Designing a minibinder against xanthine phosphoribosyltransferase

The target is xanthine phosphoribosyltransferase from Campylobacterota.

Target sequence: MVYYGYEQFVEDVKKLVRLTAEYNPDTIIAIARGGWTLGHAYASATDNRQLMSINSILYEGDQKGKQCKVFNIPELDKAKKVLLMDDIVDSGETMKEVLNHLKNKFPHIEFRIASIYYKKTAVIQPDYVLYKTDEWIEFFWEKDYLSD

Starting binder, the first reference: NARLRDDFELIKVQAELLIERREDRGPEDPANRERIEALERVRRGAEEQLAGEPDEELYNEYFEIYREIQRQ

Predicted structure:
Amino acid sequence: MVYYGYEQFVEDVKKLVRLTAEYNPDTIIAIARGGWTLGHAYASATDNRQLMSINSILYEGDQKGKQCKVFNIPELDKAKKVLLMDDIVDSGETMKEVLNHLKNKFPHIEFRIASIYYKKTAVIQPDYVLYKTDEWIEFFWEKDYLSD
Amino acid sequence: NARLRDDFELIKVQAELLIERREDRGPEDPANRERIEALERVRRGAEEQLAGEPDEELYNEYFEIYREIQRQ
């Protein structure tokens, strides 16, 4: 298990902004919930007010195996270059499903994926990433706020 | 300089990522193999720079190689 703290996050946001600068996305979509903190910080650092989110839920189906539901897909009428952001691309199933829905609905928009971590075994890989991991990551914003 | 070391770490990771993606596409294509070999040189070169005194001009060269391949 690896703890991911706030001080590291501040520096990592700078790295992601530099890494994605040439792509220069006009719109940021944070994958709820894991991507909200990163998406907010990135949008703030780049002074970009086109920050949106999408929900996805991965759940166990009965006989069909795991299923992913994607909802709250935003309007993207003016978007041309979208950056999808999440904290980690772990299995990659939720990101893959989100990307498929977006490409089907908006075939003329360019989508790229950024995350802090990824696992090389993920079914989809980000376009931008800071670290490869095999470990469980405990992000500082995933604190149990109701515990004493 | 800490910024330059960070940049070499980043380019190393991006080269690794692109190698992984291109190995999945069609490793038998000669042009694809040539691009993978270029990315391997970037990855190894970045590792060598991080072990010593990093050179900004070399970083710029590696970044151009990475950027050109990423656009493809």
């Amino acid at each position: 298990m690896v703890y991911y703290g706030y001080e590291q996050f501040v520096e990592d946001v700078k790295k992601l902004v530099r890494l994605t600068a040439e792509y220069n996305p006009d719109t940021i979509i944070a994958i709820a919930r894991g991507g909200w903190t990163l998406g907010h910080a990135y949008a703030s650092a780049t002074d970009n007010r086109q920050l949106m989110s999408i929900n996805s839920i991965l759940y166990e189906g009965d006989q069909k195996g795991k299923q992913c539901k994607v909802f709250n897909i935003p309007e993207l009428d003016k978007a041309k270059k979208v950056l999808l952001m999440d904290d980690i691309v772990d299995s990659g199933e939720t990101m893959k499903e989100v990307l498929n829905h977006l490409k089907n609905k908006f075939p003329h928009i360019e989508f790229r994926i950024a995350s802090i971590y990824y696992k090389k075994t993920a079914v989809i890989q980000p376009d931008y990433v800071l670290y490869k991991t095999d470990e469980w990551i405990e992000f500082f914003w995933e604190k149990d706020y109701l515990s004493d | 300089n800490a910024r330059l070391r960070d940049d070499f770490e980043l380019i190393k990771v991006q080269a690794e990522l692109l190698i992984e993606r291109r190995e999945d596409r069609g490793p038998e294509d000669p042009a694809n193999r040539e691009r993978i070999e270029a990315l391997e040189r970037v990855r190894r070169g970045a590792e060598e720079q991080l072990a010593g005194e990093p050179d900004e001009e070399l970083y710029n060269e590696y970044f151009e190689i990475y950027r050109e391949i990423q656009r493809q």

All structures and outcomes here are computed, and would need experiments to confirm them.

Q: The swap Y59F removes a hydroxyl from the binder's Tyr59, which sits on helix 3 and makes no lasting contact with the target. Is complex formation favoured or disfavoured?

A: Disfavoured, the prediction says, so the reference stays. The variant cannot be placed reliably on the target, and the contacts do not explain why.

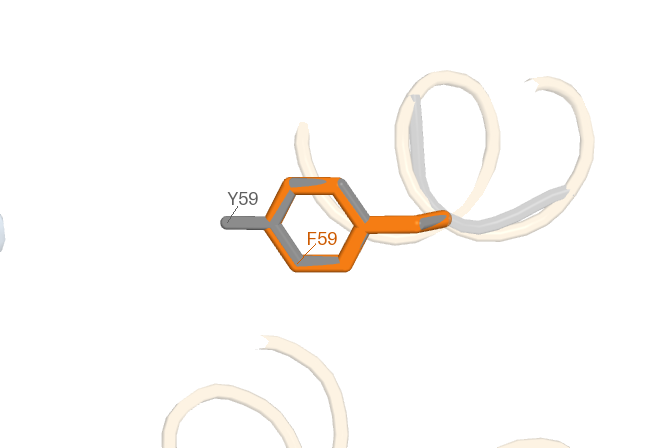
Y59F overlaid on the reference pose, with the old side chain gray and the new one orange; target residues, blue in close-ups, are too distant to appear. In every panel, a dashed line is a polar contact in that particular model; the discussion ignores those that don't recur across predictions.

Q: On binder helix 1, Glu16 and Glu20 form salt bridges with target Lys132. Leu17 rests against target Tyr118 and Gln125, to which Glu20 hydrogen-bonds. Would a variant with E16R, L17F and E20L bind better or worse?

A: Worse; predicted binding drops, and its placement is uncertain. Losing both acids near the lysine is a plausible cause, though the swaps cannot be judged separately.

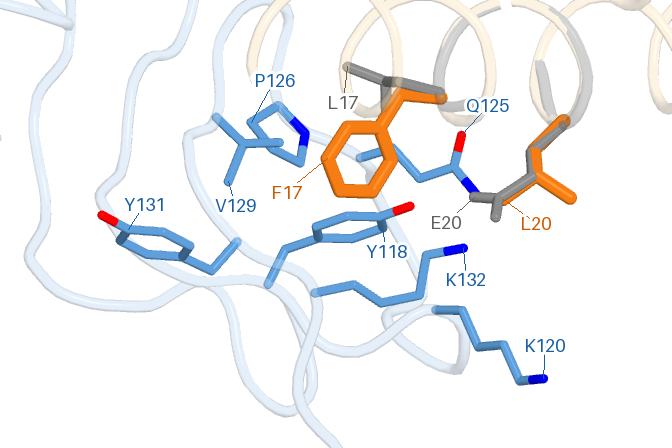
L17F and E20L overlaid on the reference pose, near target Tyr118, Gln125 and Lys132.

Q: Binder Asp7, Glu16 and Arg67 form salt bridges with target Arg18, Lys132 and Glu22, respectively. Is binding worse or better with D7S, E16D and R67N?

A: Far worse, as modelled, and no dependable pose emerges. Two charges vanish and the third loses reach, which may weaken the attachment of helices 1 and 3 together.

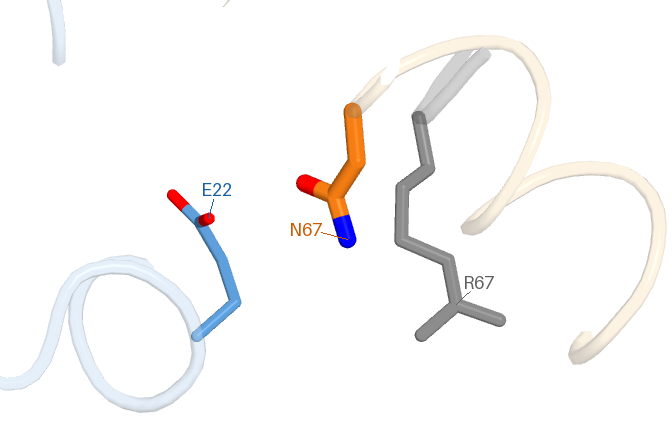
R67N beside target Glu22.

Q: Binder Leu10 lies against target Lys15, while Glu16 and Arg67 pair with target Lys132 and Glu22. Do L10R, E16Q and R67F strengthen the binder's hold?

A: No, predicted binding gets weaker, and the new contacts are unclear. Placing arginine beside a lysine while giving up salt bridges probably makes a poorer charge match.

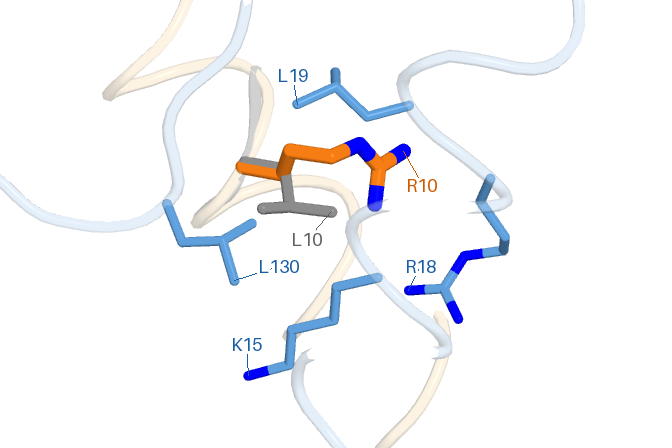
L10R overlaid on the reference pose, near target Lys15, Arg18 and Leu19.

Q: L17S puts serine where the binder's leucine meets target Tyr118 and Gln125. True or false: this variant and the reference bind about equally?

A: False; the variant is predicted to bind worse, with no trustworthy pose. Small, polar serine presumably cannot reproduce leucine's close nonpolar fit.

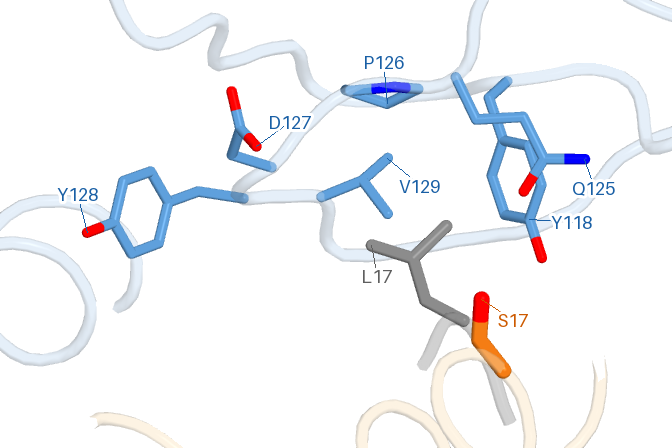
L17S with target Tyr118, Gln125 and Val129.

Q: Binder Leu10 touches target Lys15, Glu20 bonds with target Tyr118, Gln125 and Lys132, and Arg21 pairs with target Asp127. Do L10D, E20N and R21Y tighten or loosen the modelled complex?

A: They loosen it greatly, leaving the pose unresolved. Lost packing and lost salt bridges along helix 1 could both contribute.

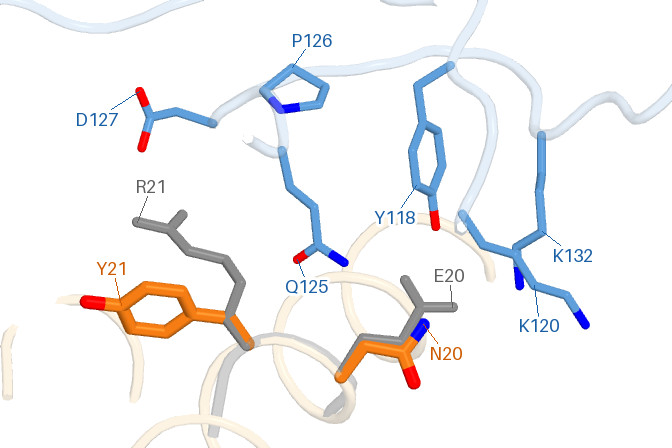
R21Y and E20N overlaid on the reference pose, near target Tyr118, Asp127 and Lys132.

Q: Binder Gln14 touches target Leu19 and hydrogen-bonds to the backbone of target Val129. Leu17 meets target Tyr118 and Gln125, and Arg21 bridges to target Asp127. Do Q14M, L17I and R21Q favour or disfavour complex formation?

A: They disfavour it in the prediction, and no clear pose results. Methionine lacks glutamine's amide, isoleucine changes the packing shape, and glutamine lacks arginine's charge; any of these might matter.

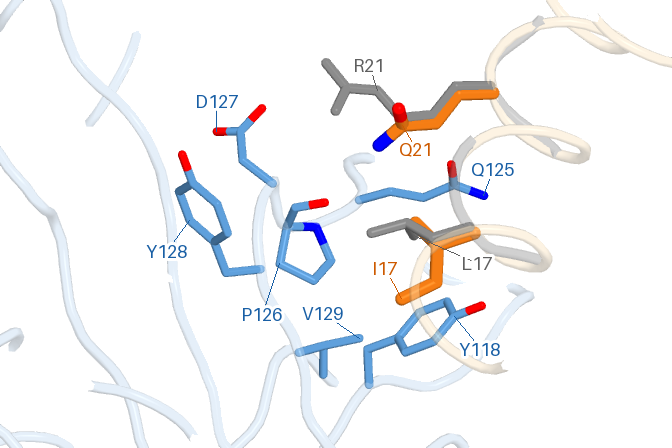
L17I and R21Q overlaid on the reference pose, near target Tyr118, Gln125 and Asp127.

Q: Gln70, on binder helix 3, only grazes target Arg112, Asp127 and Tyr128. If you ordered the Q70M variant, should you expect better or worse binding?

A: Neither; predicted binding is about the same, so the swap is not kept. Met70 settles against target Tyr128 and binder Arg21 against target Gln125, but binder Asp6 loses its salt bridge to target Lys15. These changes may cancel.

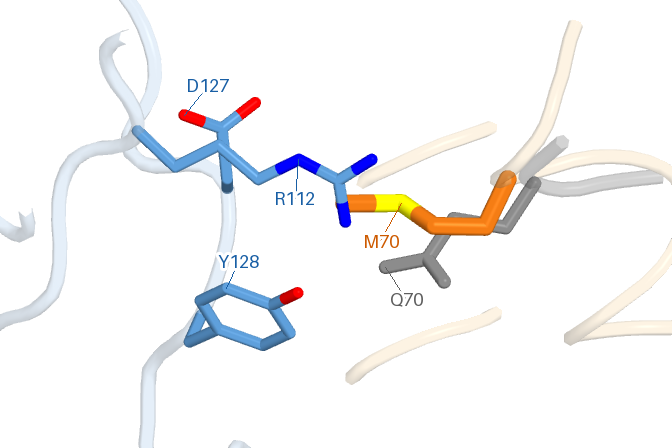
Q70M with target Arg112, Asp127 and Tyr128.

Q: Binder Glu20 hydrogen-bonds to target Tyr118 and Gln125 and pairs with target Lys132. Is binding worse or better with E20D, which shortens the acid by one carbon?

A: Better, by prediction, and this becomes the reference. Asp20 keeps the bonds to Tyr118 and Lys132, adds a salt bridge to target Lys120, and nestles against Tyr118 and Lys120. Binder Val13 gains packing with target Val129 and Tyr131, and Leu17 trades target Gln125 for Val129, although Glu16 loses its bridge to Lys132. The shorter acid seems to fit between the lysines and let helix 1 sit more snugly.

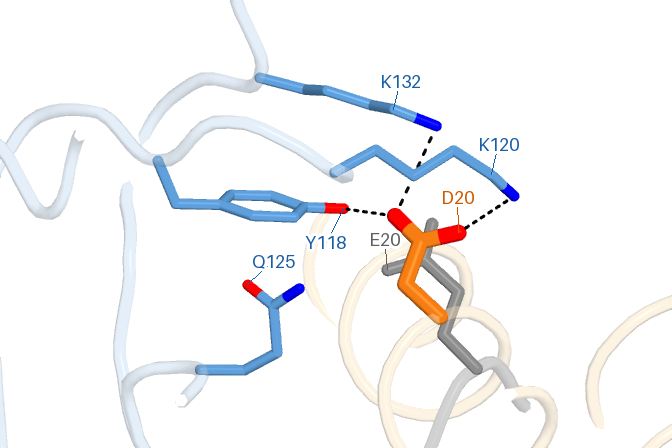
E20D with target Tyr118, Lys120, Gln125 and Lys132.

Q: Binder Asp20 now engages target Tyr118, Lys120 and Lys132. On helix 3, Phe63 brushes target Glu22 and Tyr66 brushes target Tyr128. Do D20E, F63L and Y66E strengthen the hold?

A: No, computed binding weakens, and the pose is uncertain. Undoing the helpful swap at position 20 is a likely cause, though losing the two aromatic rings may also count.

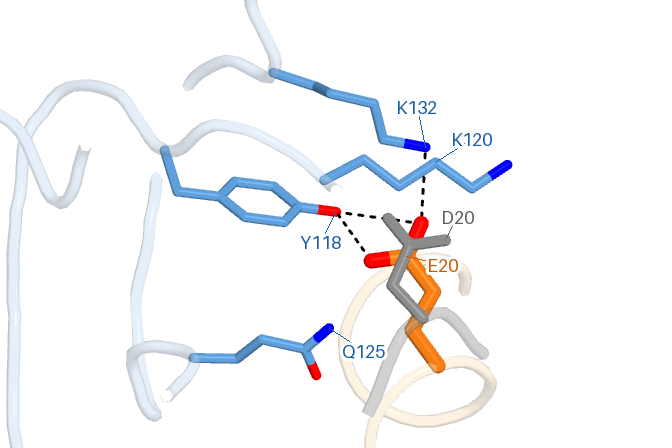
D20E with target Tyr118, Lys120 and Lys132.

Q: Q14I replaces the binder glutamine that touches target Leu19 and hydrogen-bonds to the target's Val129 backbone. True or false: the variant and the reference bind about equally?

A: False; predicted binding is far worse, with no reliable placement. Isoleucine's side chain cannot make that hydrogen bond, which suggests nonpolar bulk is no substitute for the amide.

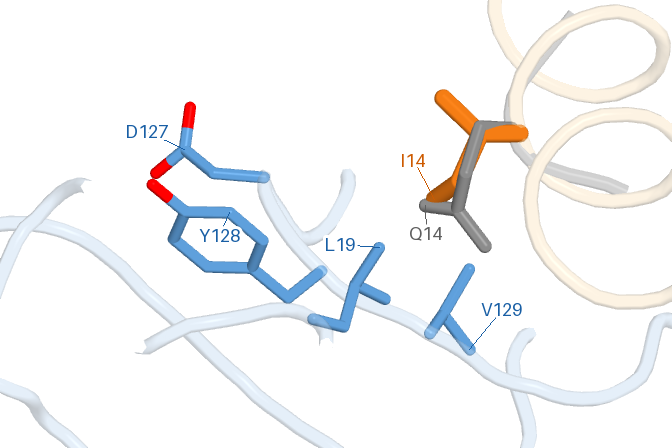
Q14I with target Leu19, Tyr128 and Val129.

Q: F63Y adds a hydroxyl to the binder ring that lightly touches target Glu22. Does it tighten or loosen the modelled complex?

A: It tightens it, and the swap joins E20D in the reference. Tyr63 still only skims Glu22, and binder Arg71 loses its salt bridge to that residue, so the contacts leave the gain unexplained.

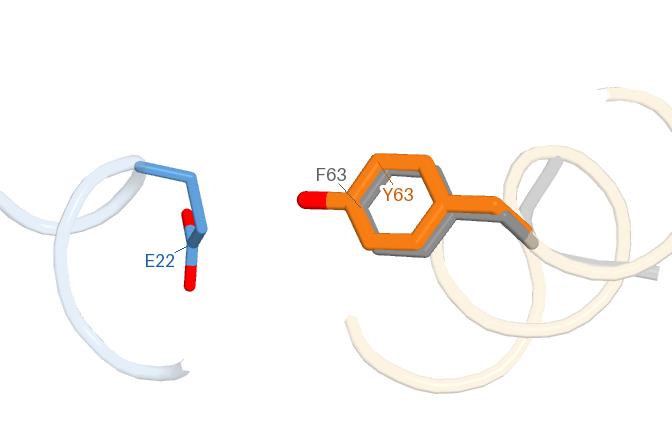
F63Y beside target Glu22.

Q: Binder Val13 lies against target Val129, Leu130 and Tyr131. Arg67 pairs with target Glu22, and Gln70 grazes target Glu22, Arg112, Asp127 and Tyr128. Is complex formation favoured or disfavoured by V13E, R67A and Q70M?

A: Favoured, as computed, and all three enter the reference. The binder shifts: Glu13 just reaches target Lys15, Ala67 rests on Glu22, and Met70 lies across Glu22, Asp127 and Tyr128. Binder Leu10 gains contact with target Arg18 and Leu19, and Arg21 hydrogen-bonds to the target's Pro126 backbone. Binder Arg3 stops packing against Arg18, and Asp6 lets go of Lys15.

The new seating may explain the gain, but no single swap can claim it. Q70M alone made little difference in the starting binder.

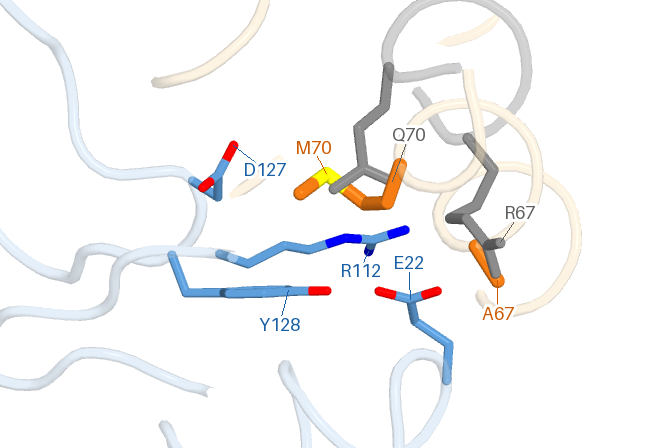
Q70M and R67A with target Glu22, Arg112, Asp127 and Tyr128.

Q: Binder Leu17 touches target Val129, Arg21 bonds to the target's Pro126 backbone, and Arg25 has no stable partner on the target. Would a variant with L17K, R21L and R25H bind better or worse?

A: Far worse; predicted binding drops sharply. Lys17 touches Val129 and takes over the Pro126 bond, Leu21 grazes target Gln125, and His25 finds no lasting contact. Binder Gln14 loses its bond to Val129 and Asp20 its bridge to target Lys132, so the swaps appear to unsettle neighbouring anchors.

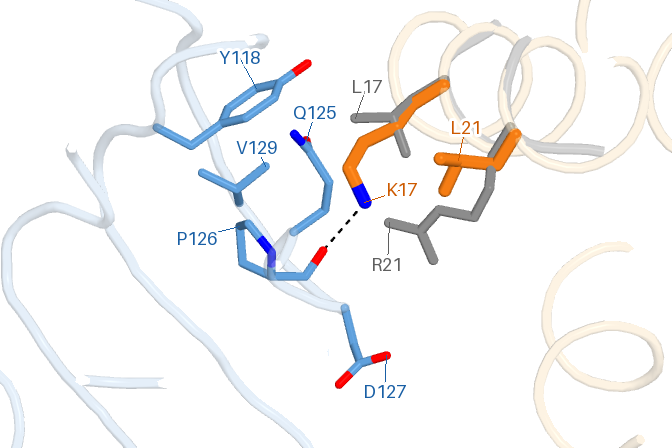
L17K and R21L, with the old binder overlaid on the new pose, near target Gln125, Pro126 and Val129.

Q: Tyr62, on binder helix 3, makes no persistent contact with the target. Is binding worse or better with Y62L?

A: Neither; the prediction is about unchanged, and the reference stays. Leu62 also makes no regular contact, which probably explains the tolerance.

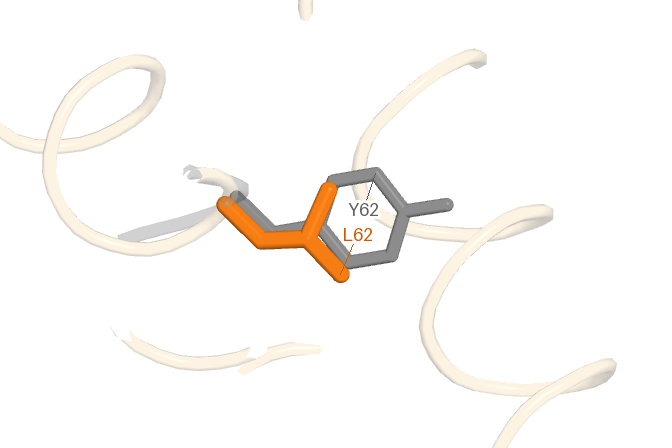
Y62L, with no target residue near enough to draw.

Q: Binder Asp7 forms a salt bridge with target Arg18. Does lengthening the acid with D7E strengthen the hold?

A: No, predicted binding stays roughly where it was, and Asp7 is retained. Glu7 leans on Arg18 without the bridge, and binder Tyr63 loses a hydrogen bond that it makes to the target's Leu19 backbone in the reference. Either the packing compensates or those bonds contribute little.

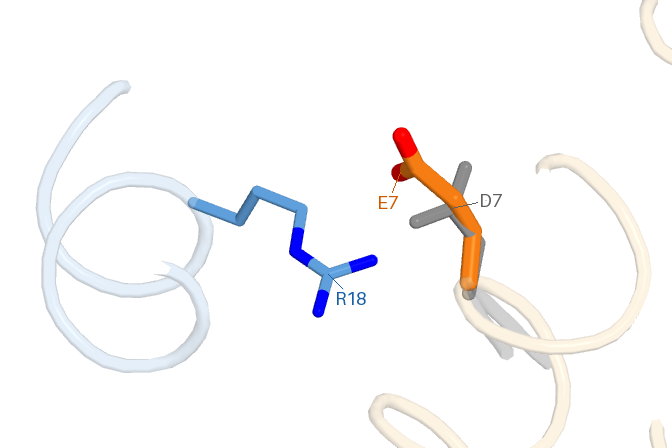
D7E beside target Arg18.

Q: L17M puts a longer, unbranched side chain where the binder's leucine meets target Val129. True or false: the variant and the reference bind about equally?

A: False; the variant is predicted to bind worse. Met17 reaches target Tyr118 as well as Val129, and binder Arg71 regains its bridge to target Glu22. However, binder Tyr66 loses a hydrogen bond to the target's Leu19 backbone, and Met70 comes off Glu22. Leucine's shape may help seat both helices.

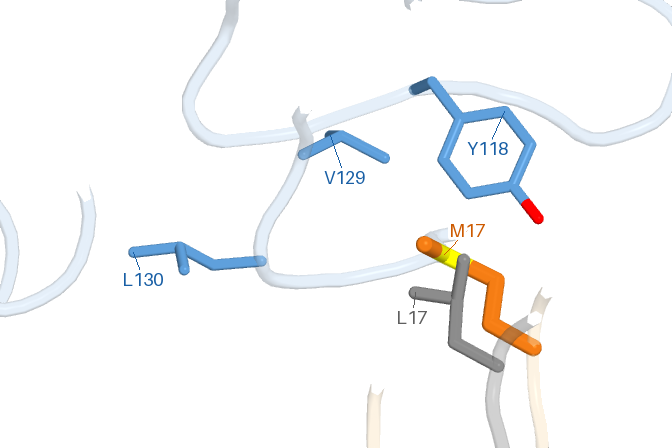
L17M with target Tyr118, Val129 and Leu130.

Q: Binder Arg21 hydrogen-bonds to the backbone of target Pro126. Does R21Y tighten or loosen the modelled complex?

A: It loosens it greatly. Tyr21 rests against target Gln125 without that bond, and binder Gln14 and Tyr63 lose their bonds to the target backbone at Val129 and Leu19. A rigid ring probably cannot mimic arginine's flexible reach, and the disturbance seems to spread.

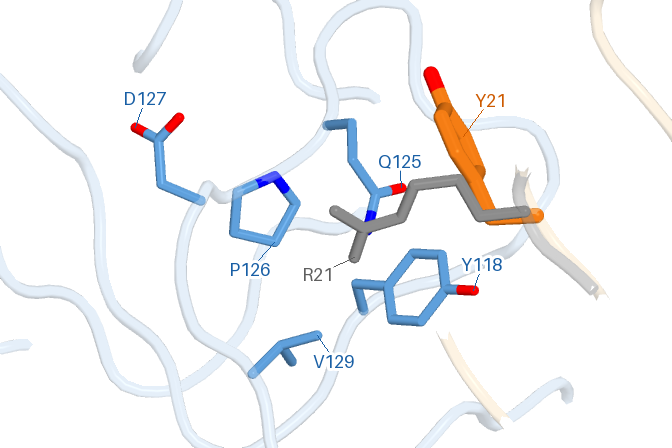
R21Y with target Gln125, Pro126 and Val129.

The best design overall carries V13E, E20D, F63Y, R67A and Q70M, and is predicted to bind far better than the starting binder, with a confidently modelled interface.

Final sequence: NARLRDDFELIKEQAELLIDRREDRGPEDPANRERIEALERVRRGAEEQLAGEPDEELYNEYYEIYAEIMRQ

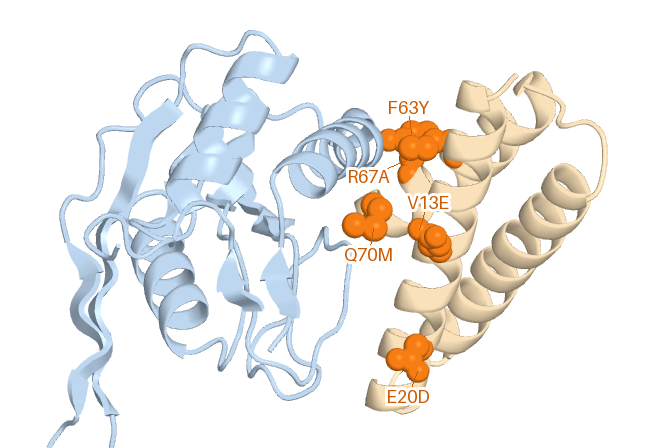
The final complex, with the target pale blue, the binder pale orange and the side chains that differ from the start as orange spheres.

The predictions favour a binder whose helix 1 combines fitted nonpolar side chains with precisely placed polar ones. Leu10 covers target Lys15, Arg18 and Leu19, and Leu17 meets target Val129. Gln14 and Arg21 hydrogen-bond to the target backbone at Val129 and Pro126. A short acid at position 20 pairs with target Lys132, while Asp24 pairs with target Lys120 in the final model. Either acid serves at position 7, facing target Arg18.

On helix 3, they favour tyrosine over phenylalanine at position 63, where it ends up hydrogen-bonding to the target backbone at Arg18, Leu19 and Glu22. Binder Tyr66 also bonds to the Leu19 backbone. Small Ala67 and flexible, nonpolar Met70 pack around target Glu22, though their benefit appears only as a set with Glu13.

The predictions argue against isoleucine at binder position 14, serine or methionine at 17, tyrosine at 21, phenylalanine at 59, and removing several salt bridges at once. They favour keeping the hydrogen bonds to the target's backbone, especially those from Gln14 and Arg21, over gaining an extra local contact.